Designing a minibinder against the nucleotidase CysQ

A tryptophan on a β-strand, surrounded by other aromatic and aliphatic side chains, was the landmark of this site. It belonged to the target, a 3'(2'),5'-bisphosphate nucleotidase of the CysQ family from Pseudomonadota. Every structure and binding effect described here came from computation, and none was measured at the bench.

The target sequence: AAPWAERREWLRFWLIYPLDGTREFVDGFDDFTVNVALVEEGRPVLGVVHAPASGLSWAGLVGEGAWRWQGSEREAIHVAPRWPPRILASRAHLDAATREWMAAIPGTRLERCGSSVKFCRIAEGLADLYPRFSPTCEWDTAAGQAVLEAAGGAVLAAETLEPLRCQQGEDLLNGHFIACASPKWRERLASVRVERFGLSGNRW

The starting binder, 83 residues long: MTKEEIEEKFKELKELFEGLKEEADKALKIYNEKKISKEEFIELMVEISKKFSEAYQSAKEFKFKLTEEESEKDKVIIIDANK

This is the structural model for those sequences.
Amino acid sequence: AAPWAERREWLRFWLIYPLDGTREFVDGFDDFTVNVALVEEGRPVLGVVHAPASGLSWAGLVGEGAWRWQGSEREAIHVAPRWPPRILASRAHLDAATREWMAAIPGTRLERCGSSVKFCRIAEGLADLYPRFSPTCEWDTAAGQAVLEAAGGAVLAAETLEPLRCQQGEDLLNGHFIACASPKWRERLASVRVERFGLSGNRW
Amino acid sequence: MTKEEIEEKFKELKELFEGLKEEADKALKIYNEKKISKEEFIELMVEISKKFSEAYQSAKEFKFKLTEEESEKDKVIIIDANK
């Protein structure tokens, strides 16, 4: 891979991750994925998420639309925000900070799901939130973020509630994030307060 | 498999992924030049992504032999799209 000194100057780049969900693959679940993203000025603008085991694909071109494929069958997809939200969490990892944050929202329903399919399920209107207060990398999130944003949702940095950005550092690490079915929930999400979240995510 | 056979297969996979990157760059170029619609562009990108998946799955046994040495970072492909 090109050195960070060069990569930090790129206006656009492809970010390709051909197997997300190694644990799901090994354990025989169907939700491991291939992720292809175009990142422009730090923002994912195009994403494709393909789940080889099911044959499903999702794609988003931010500002233009999002779609789901089953074989050759294509359909437009959109978020379907509901409150209290249907929450997705990683099958392999759900940290204590995330648990406490979710517990502060009454009436929620939790479902476990692997890989970047979580973004796509929100984009289809089948779920509403995916909070992640543990490490991820830009390659884990960029394609799903483009799909979800193209479908009307958002992926927000947990600390600022601004869109999560790529091209932030040499190691491609993300901060914590909340993927959601509606960017209109920013104030509502900001009002969810727990002591641990404040200590781990917000200094101010 | 011999060490030479493993190295040759790895080279073939790298060349395949480079070819798919070139297809993606070409699709982006003709979309930006307004030579195809957004629907045609997205269809091309979905097909390219499926080819990435197919290439990866066809090399599963080869990749599995290397998985213990390969980090998540080693599997990520990051390519300048302005060239």

That tryptophan was the target's W14. The binder's first helix rested on it through A24, D25 and L28. The second helix lay across target L46, V48, L61 and W69, while a short binder strand near the C-terminus formed backbone hydrogen bonds with target W14 and I16. All mutations were in the binder, and each mutant was compared with the template, meaning the best design up to that point.

We begin in the first helix with L28M, which was predicted to weaken binding. The leucine had packed against target W14 and L38, whereas methionine kept only L38. A branched side chain probably filled the space beside the tryptophan better than a flexible, unbranched one.

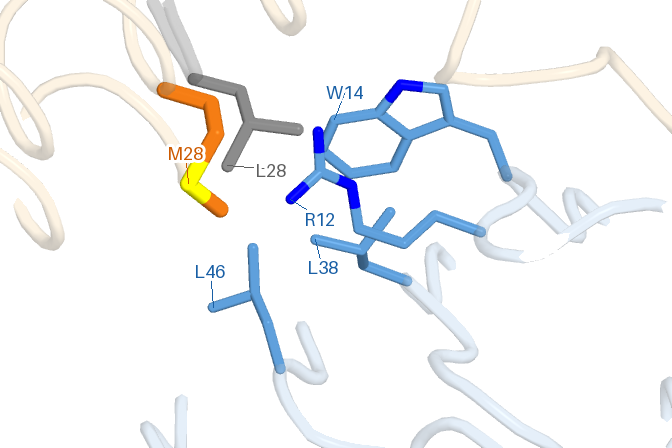
L28M near target W14 and L38, with the old side chain in gray, the new one in orange and target residues in blue. Here and below, any dashes link polar atoms that lie close in one sampled model; a bond that most other predictions lack is treated as absent in the text.

The mutant with V46W, S49F and I79D was less likely to bind, by the model, and could not be placed on the target with confidence. Binder V46 had touched target V48 and W69, S49 had touched V36 and V48, and I79 had paired with the W14 backbone. The two large rings may have crowded the helix, or the aspartate may have put a charge in hydrophobic surroundings.

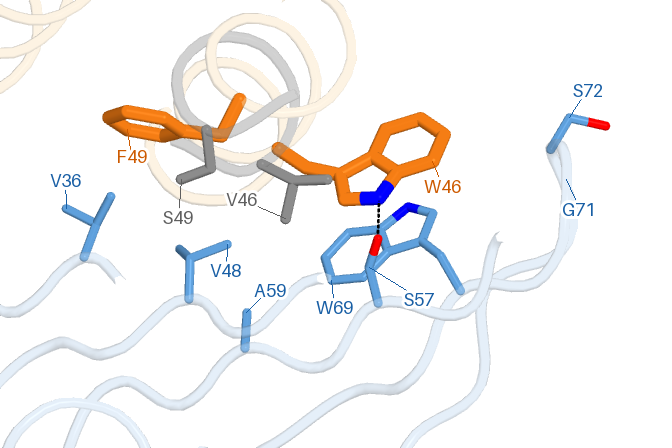
V46W and S49F with target V36, V48 and W69.

E72M, in the loop before the binder's strand, left predicted binding about the same. Glutamate had hydrogen-bonded to target Y17, and methionine only grazed Y17 and W139. That hydrogen bond seemed to be worth little.

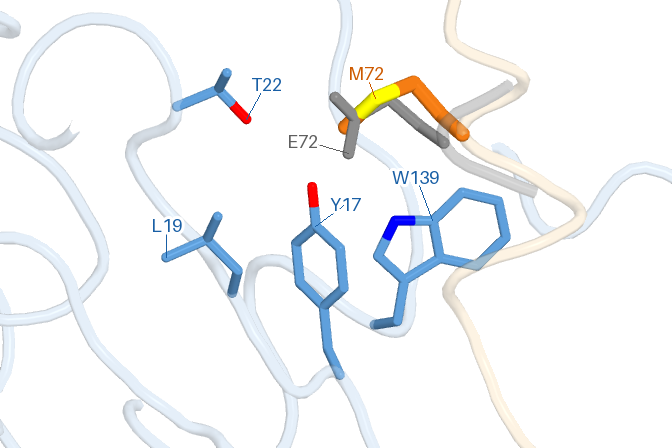
E72M with target Y17 and W139.

Together, A24G, F52I and A81F gave a predicted loss. Glycine all but let go of target W14. Isoleucine kept target I16 and added V34, while phenylalanine kept the backbone bond to target R12 and traded F13 for W14 and L38. Glycine offers little packing and tends to destabilize helices, making it a plausible suspect, though it was not tested alone.

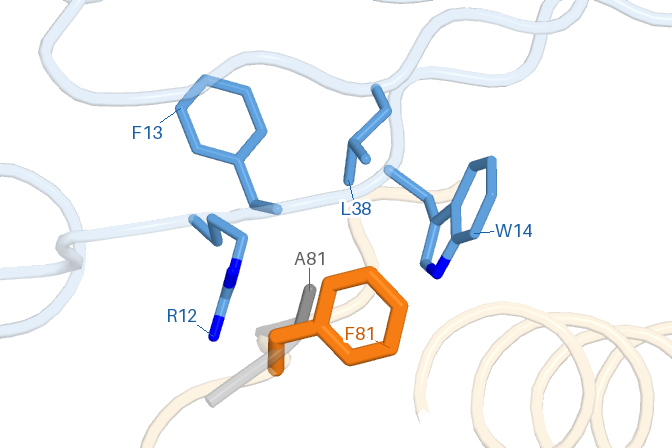
A81F with target R12, F13, W14 and L38.

Y31R, E39D and K73F were predicted to weaken binding as a set. The tyrosine in the first helix had rested on target L61, which arginine hardly reached. Aspartate gained a salt bridge to target R74, and phenylalanine found no lasting partner. Perhaps the new charge pair could not repay the lost hydrophobic cover.

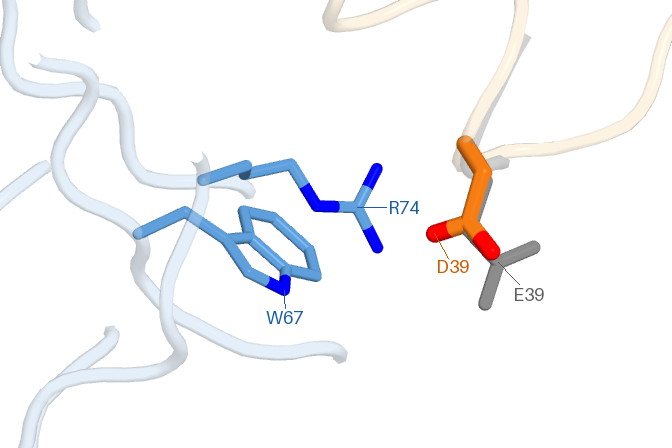
E39D with target W67 and R74.

Pairing F41E with F52Y brought a large predicted loss, and no reliable bound structure emerged. These phenylalanines of the second helix had packed on hydrophobic side chains, F41 on target L46 and L61 and F52 on target I16. Burying a carboxylate between leucines would be costly, although the added hydroxyl at 52 may also have mattered.

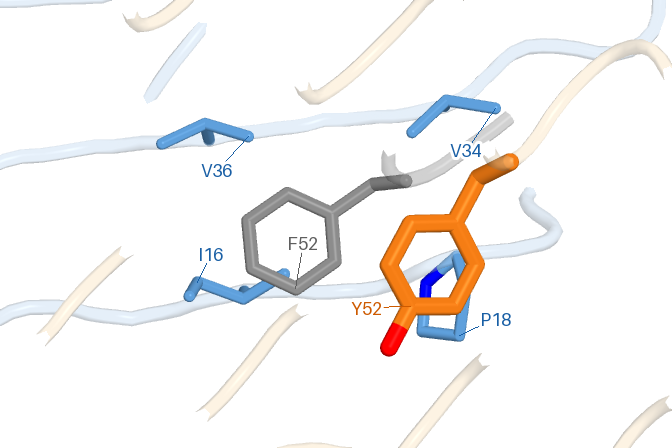
F52Y with target I16, P18, V34 and V36.

With K60R and D80K, the binder was more likely to bind, by the model, and this mutant became the template. At the end of the second helix, arginine brushed target L19, where lysine had had no steady partner. On the strand, K80 kept the aspartate's packing on target W10 but lost its hydrogen bond. Binder A81 also reached target W14. These modest shifts did not clearly explain the gain.

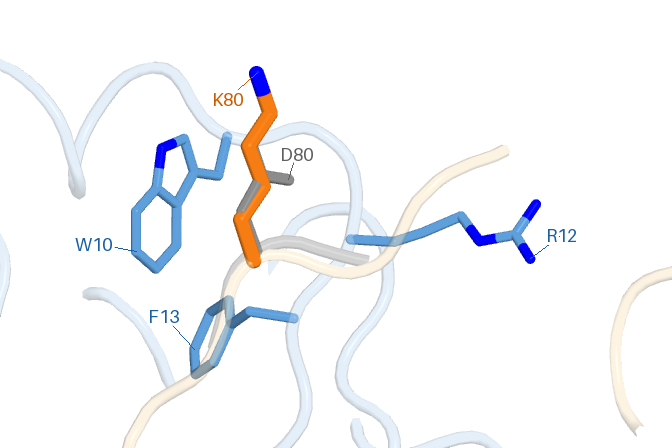
D80K with target W10, R12 and F13.

E43Y with Q57K produced a predicted loss. Tyrosine gave up the glutamate's salt bridge to target R74 and packed on W69 instead, while lysine lost the glutamine's faint touch on target L19. The broken charge pair was a possible cause, but the two mutations were not separated.

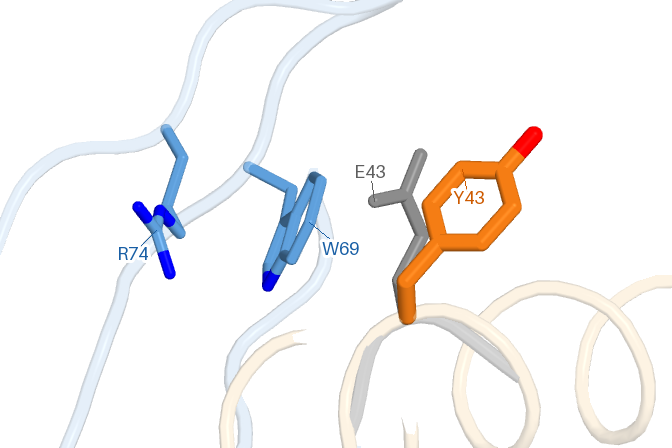
E43Y with target W69 and R74.

A24L on its own was predicted to strengthen binding, and it was carried into the template. Like alanine, leucine packed on target W14, and binder I79 now packed on that ring too. The larger hydrophobic side chain probably enclosed the tryptophan more fully, which would also fit the earlier loss in the mutant that had glycine here.

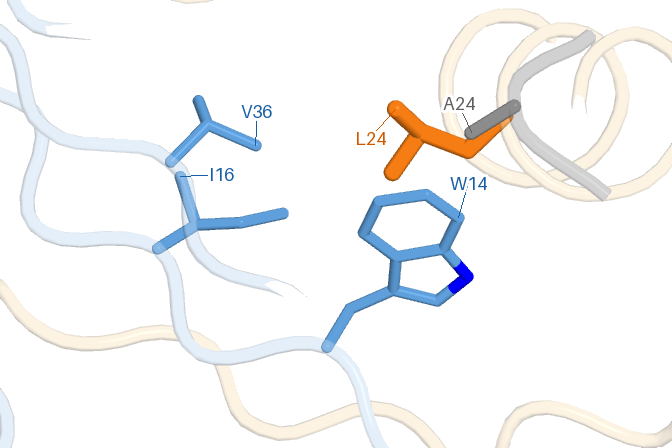
A24L with target W14, I16 and V36.

Q57L made no real difference to the prediction. Glutamine had no steady contact in this template, and leucine only skimmed target L19. This part of the second helix apparently lay too near the rim for extra hydrophobic surface to count.

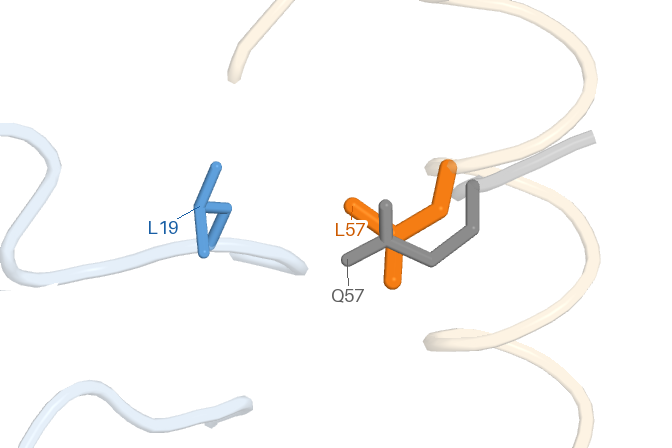
Q57L with target L19.

The combination of R60V and A81Y also came out level by the model. Valine packed on target F25, which arginine had only brushed. Tyrosine kept the backbone bond and packing with target R12 but lost the alanine's contacts with F13 and W14. The effects may have cancelled, or both may have been small.

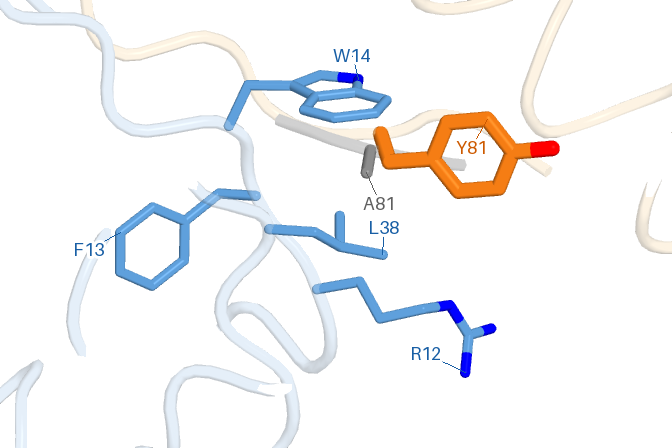
A81Y with target R12, F13, W14 and L38.

I42V, Y56M and I79F delivered a predicted gain, and all three entered the template. The shorter valine kept target L61, W67 and W69 while releasing A59, and nearby binder V46 picked up target S57. Methionine held target P18 but dropped L19. Phenylalanine preserved both the backbone bond and the packing with target W14. An aromatic neighbour may suit that tryptophan, or the trimmed helix may have settled better, but no single mutation could take the credit.

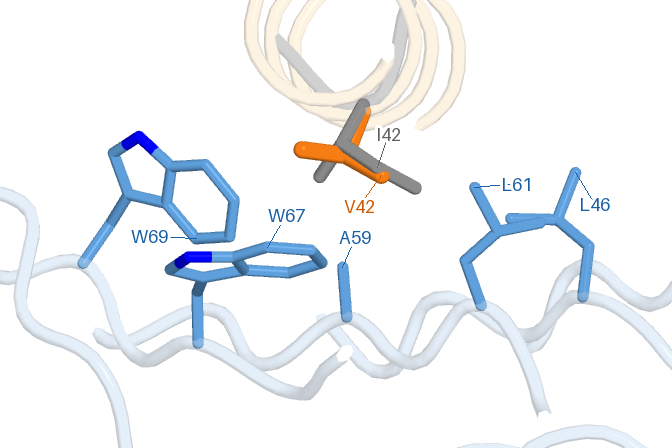
I42V with target A59, L61, W67 and W69.

A mutant carrying L28M, K38Y and V76F was far less likely to bind, by the model. Methionine again lost target W14. Tyrosine replaced the lysine's salt bridge to target E64 with hydrogen bonds to the backbone of L61 and G65, and phenylalanine added target L172 to the valine's contact with W139. Meanwhile binder F41, V42 and V46 lost packing on target L61, W67 and V48, respectively. L28M was already unfavourable alone, and a disturbed second helix may have deepened the loss.

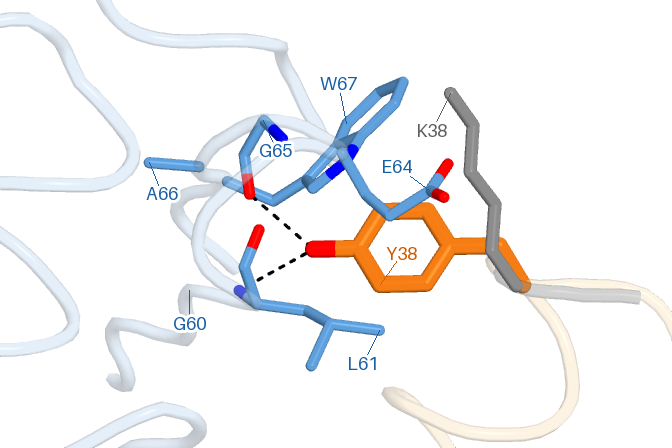
K38Y with target L61, E64, G65 and W67.

K75L, just before the binder's strand, was neutral in the prediction. Lysine had packed on target Y17, while leucine lay loosely near I16 and P18. The contact with Y17 appeared dispensable.

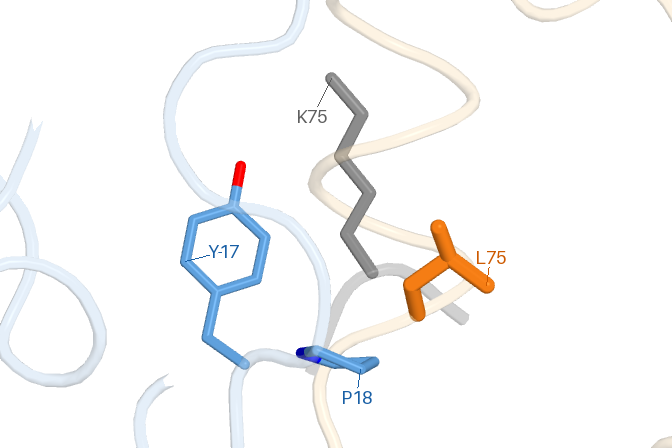
K75L with target Y17 and P18.

For S49A, predicted binding was essentially unchanged. Both side chains packed on target V48, so the serine's hydroxyl seemed unnecessary at this spot in the second helix. Either small residue fitted.

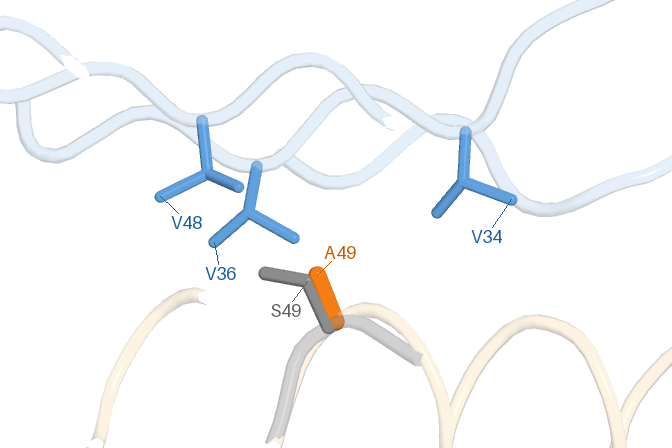
S49A with target V34, V36 and V48.

E39N combined with K75L gave neither a predicted gain nor a loss. Asparagine hydrogen-bonded to target R74, against which glutamate had packed, and leucine exchanged target Y17 for P18. Other contacts came and went, including the loss of binder Y31 on target L61, with no net effect.

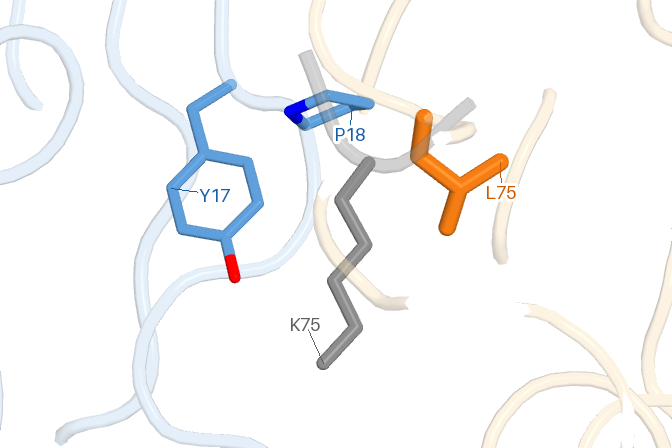
K75L with target Y17 and P18.

F41W, E70Q and I78D were together predicted to weaken binding. Tryptophan kept target L46 and L61 and added L38, although binder Y31 and V46 lost contacts, and position 70 stayed clear of the target. On the strand, aspartate formed a salt bridge with target R7 and a hydrogen bond to the A2 backbone, but abandoned the isoleucine's packing on F13 and L15. Polar bonds may have been a poor exchange for that packing, or the larger ring may have displaced its neighbours.

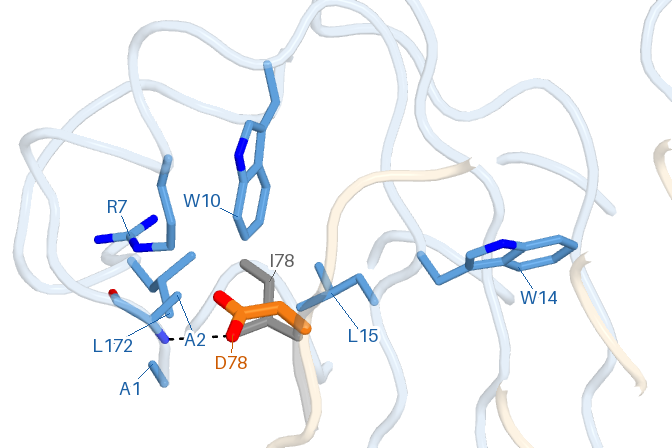
I78D with target A2, R7, W10 and L15.

E15A, N32K and Q57L left the binder about as likely to bind as the template, by the model. Position 15 made no lasting contact before or after. Lysine brought a previously uninvolved position close to the like charge of target R12, and leucine packed on target L19, which glutamine had not. Any effects were evidently small or offsetting.

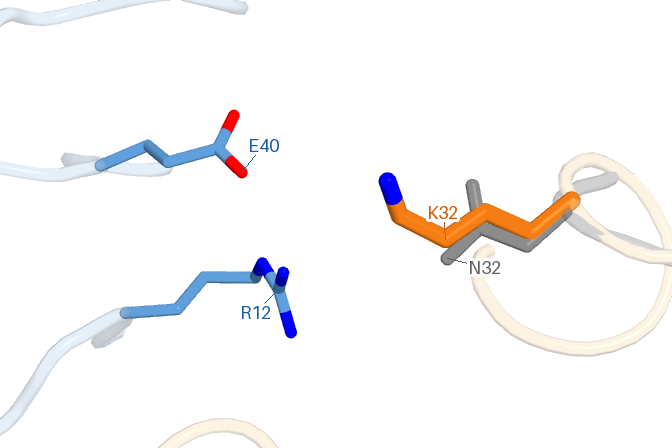
N32K with target R12 and E40.

The best design overall therefore carried A24L, I42V, Y56M, K60R, I79F and D80K. It showed a large predicted gain over the start and a confidently modelled interface, in which binder L24 packed on target I16 and V36 as well as W14.

Its sequence: MTKEEIEEKFKELKELFEGLKEELDKALKIYNEKKISKEEFVELMVEISKKFSEAMQSAREFKFKLTEEESEKDKVIIFKANK

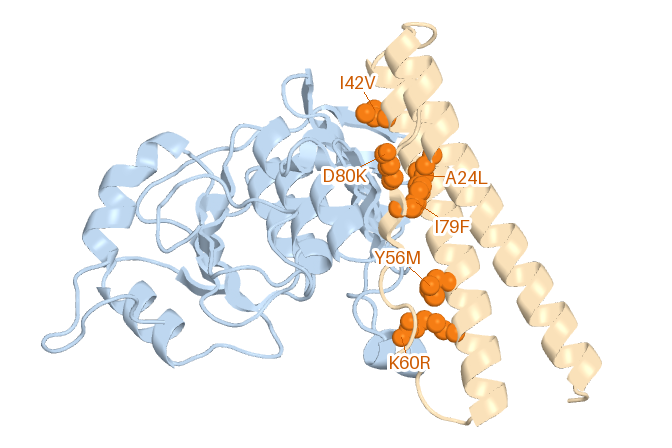
The final complex, with the target in pale blue, the binder in pale orange and side chains that differ from the start as orange spheres.

So what did this target want? Above all, the predictions favoured hydrophobic enclosure of its W14. Leucine beat alanine at binder position 24 and methionine at 28, the clearest lessons because each was tested alone. Binder M45 and F79 added packing around the ring, and D25 supplied a hydrogen bond. The binder's strand paired with the target's through I77 and F79, extended by the backbone bond from A81 to target R12, while a hydrophobic I78 covered target F13 and L15.

Along the second helix, the predictions favoured phenylalanines at 41 and 52, compact valines at 42 and 46, and serine or alanine at 49, facing the target's hydrophobic sheet. At its border, they favoured keeping binder K38 opposite target E64 and E43 near target R74 and W69, though that evidence came from combined mutations. Binder positions 57, 72 and 75 tolerated hydrophobic replacements without predicted benefit.

The things to avoid, on the same grouped evidence, were acidic side chains at binder positions 41, 78 and 79, large rings at 46 and 49, glycine at 24 and arginine at 31. In these predictions, mutants that gained a salt bridge while giving up hydrophobic packing came out behind.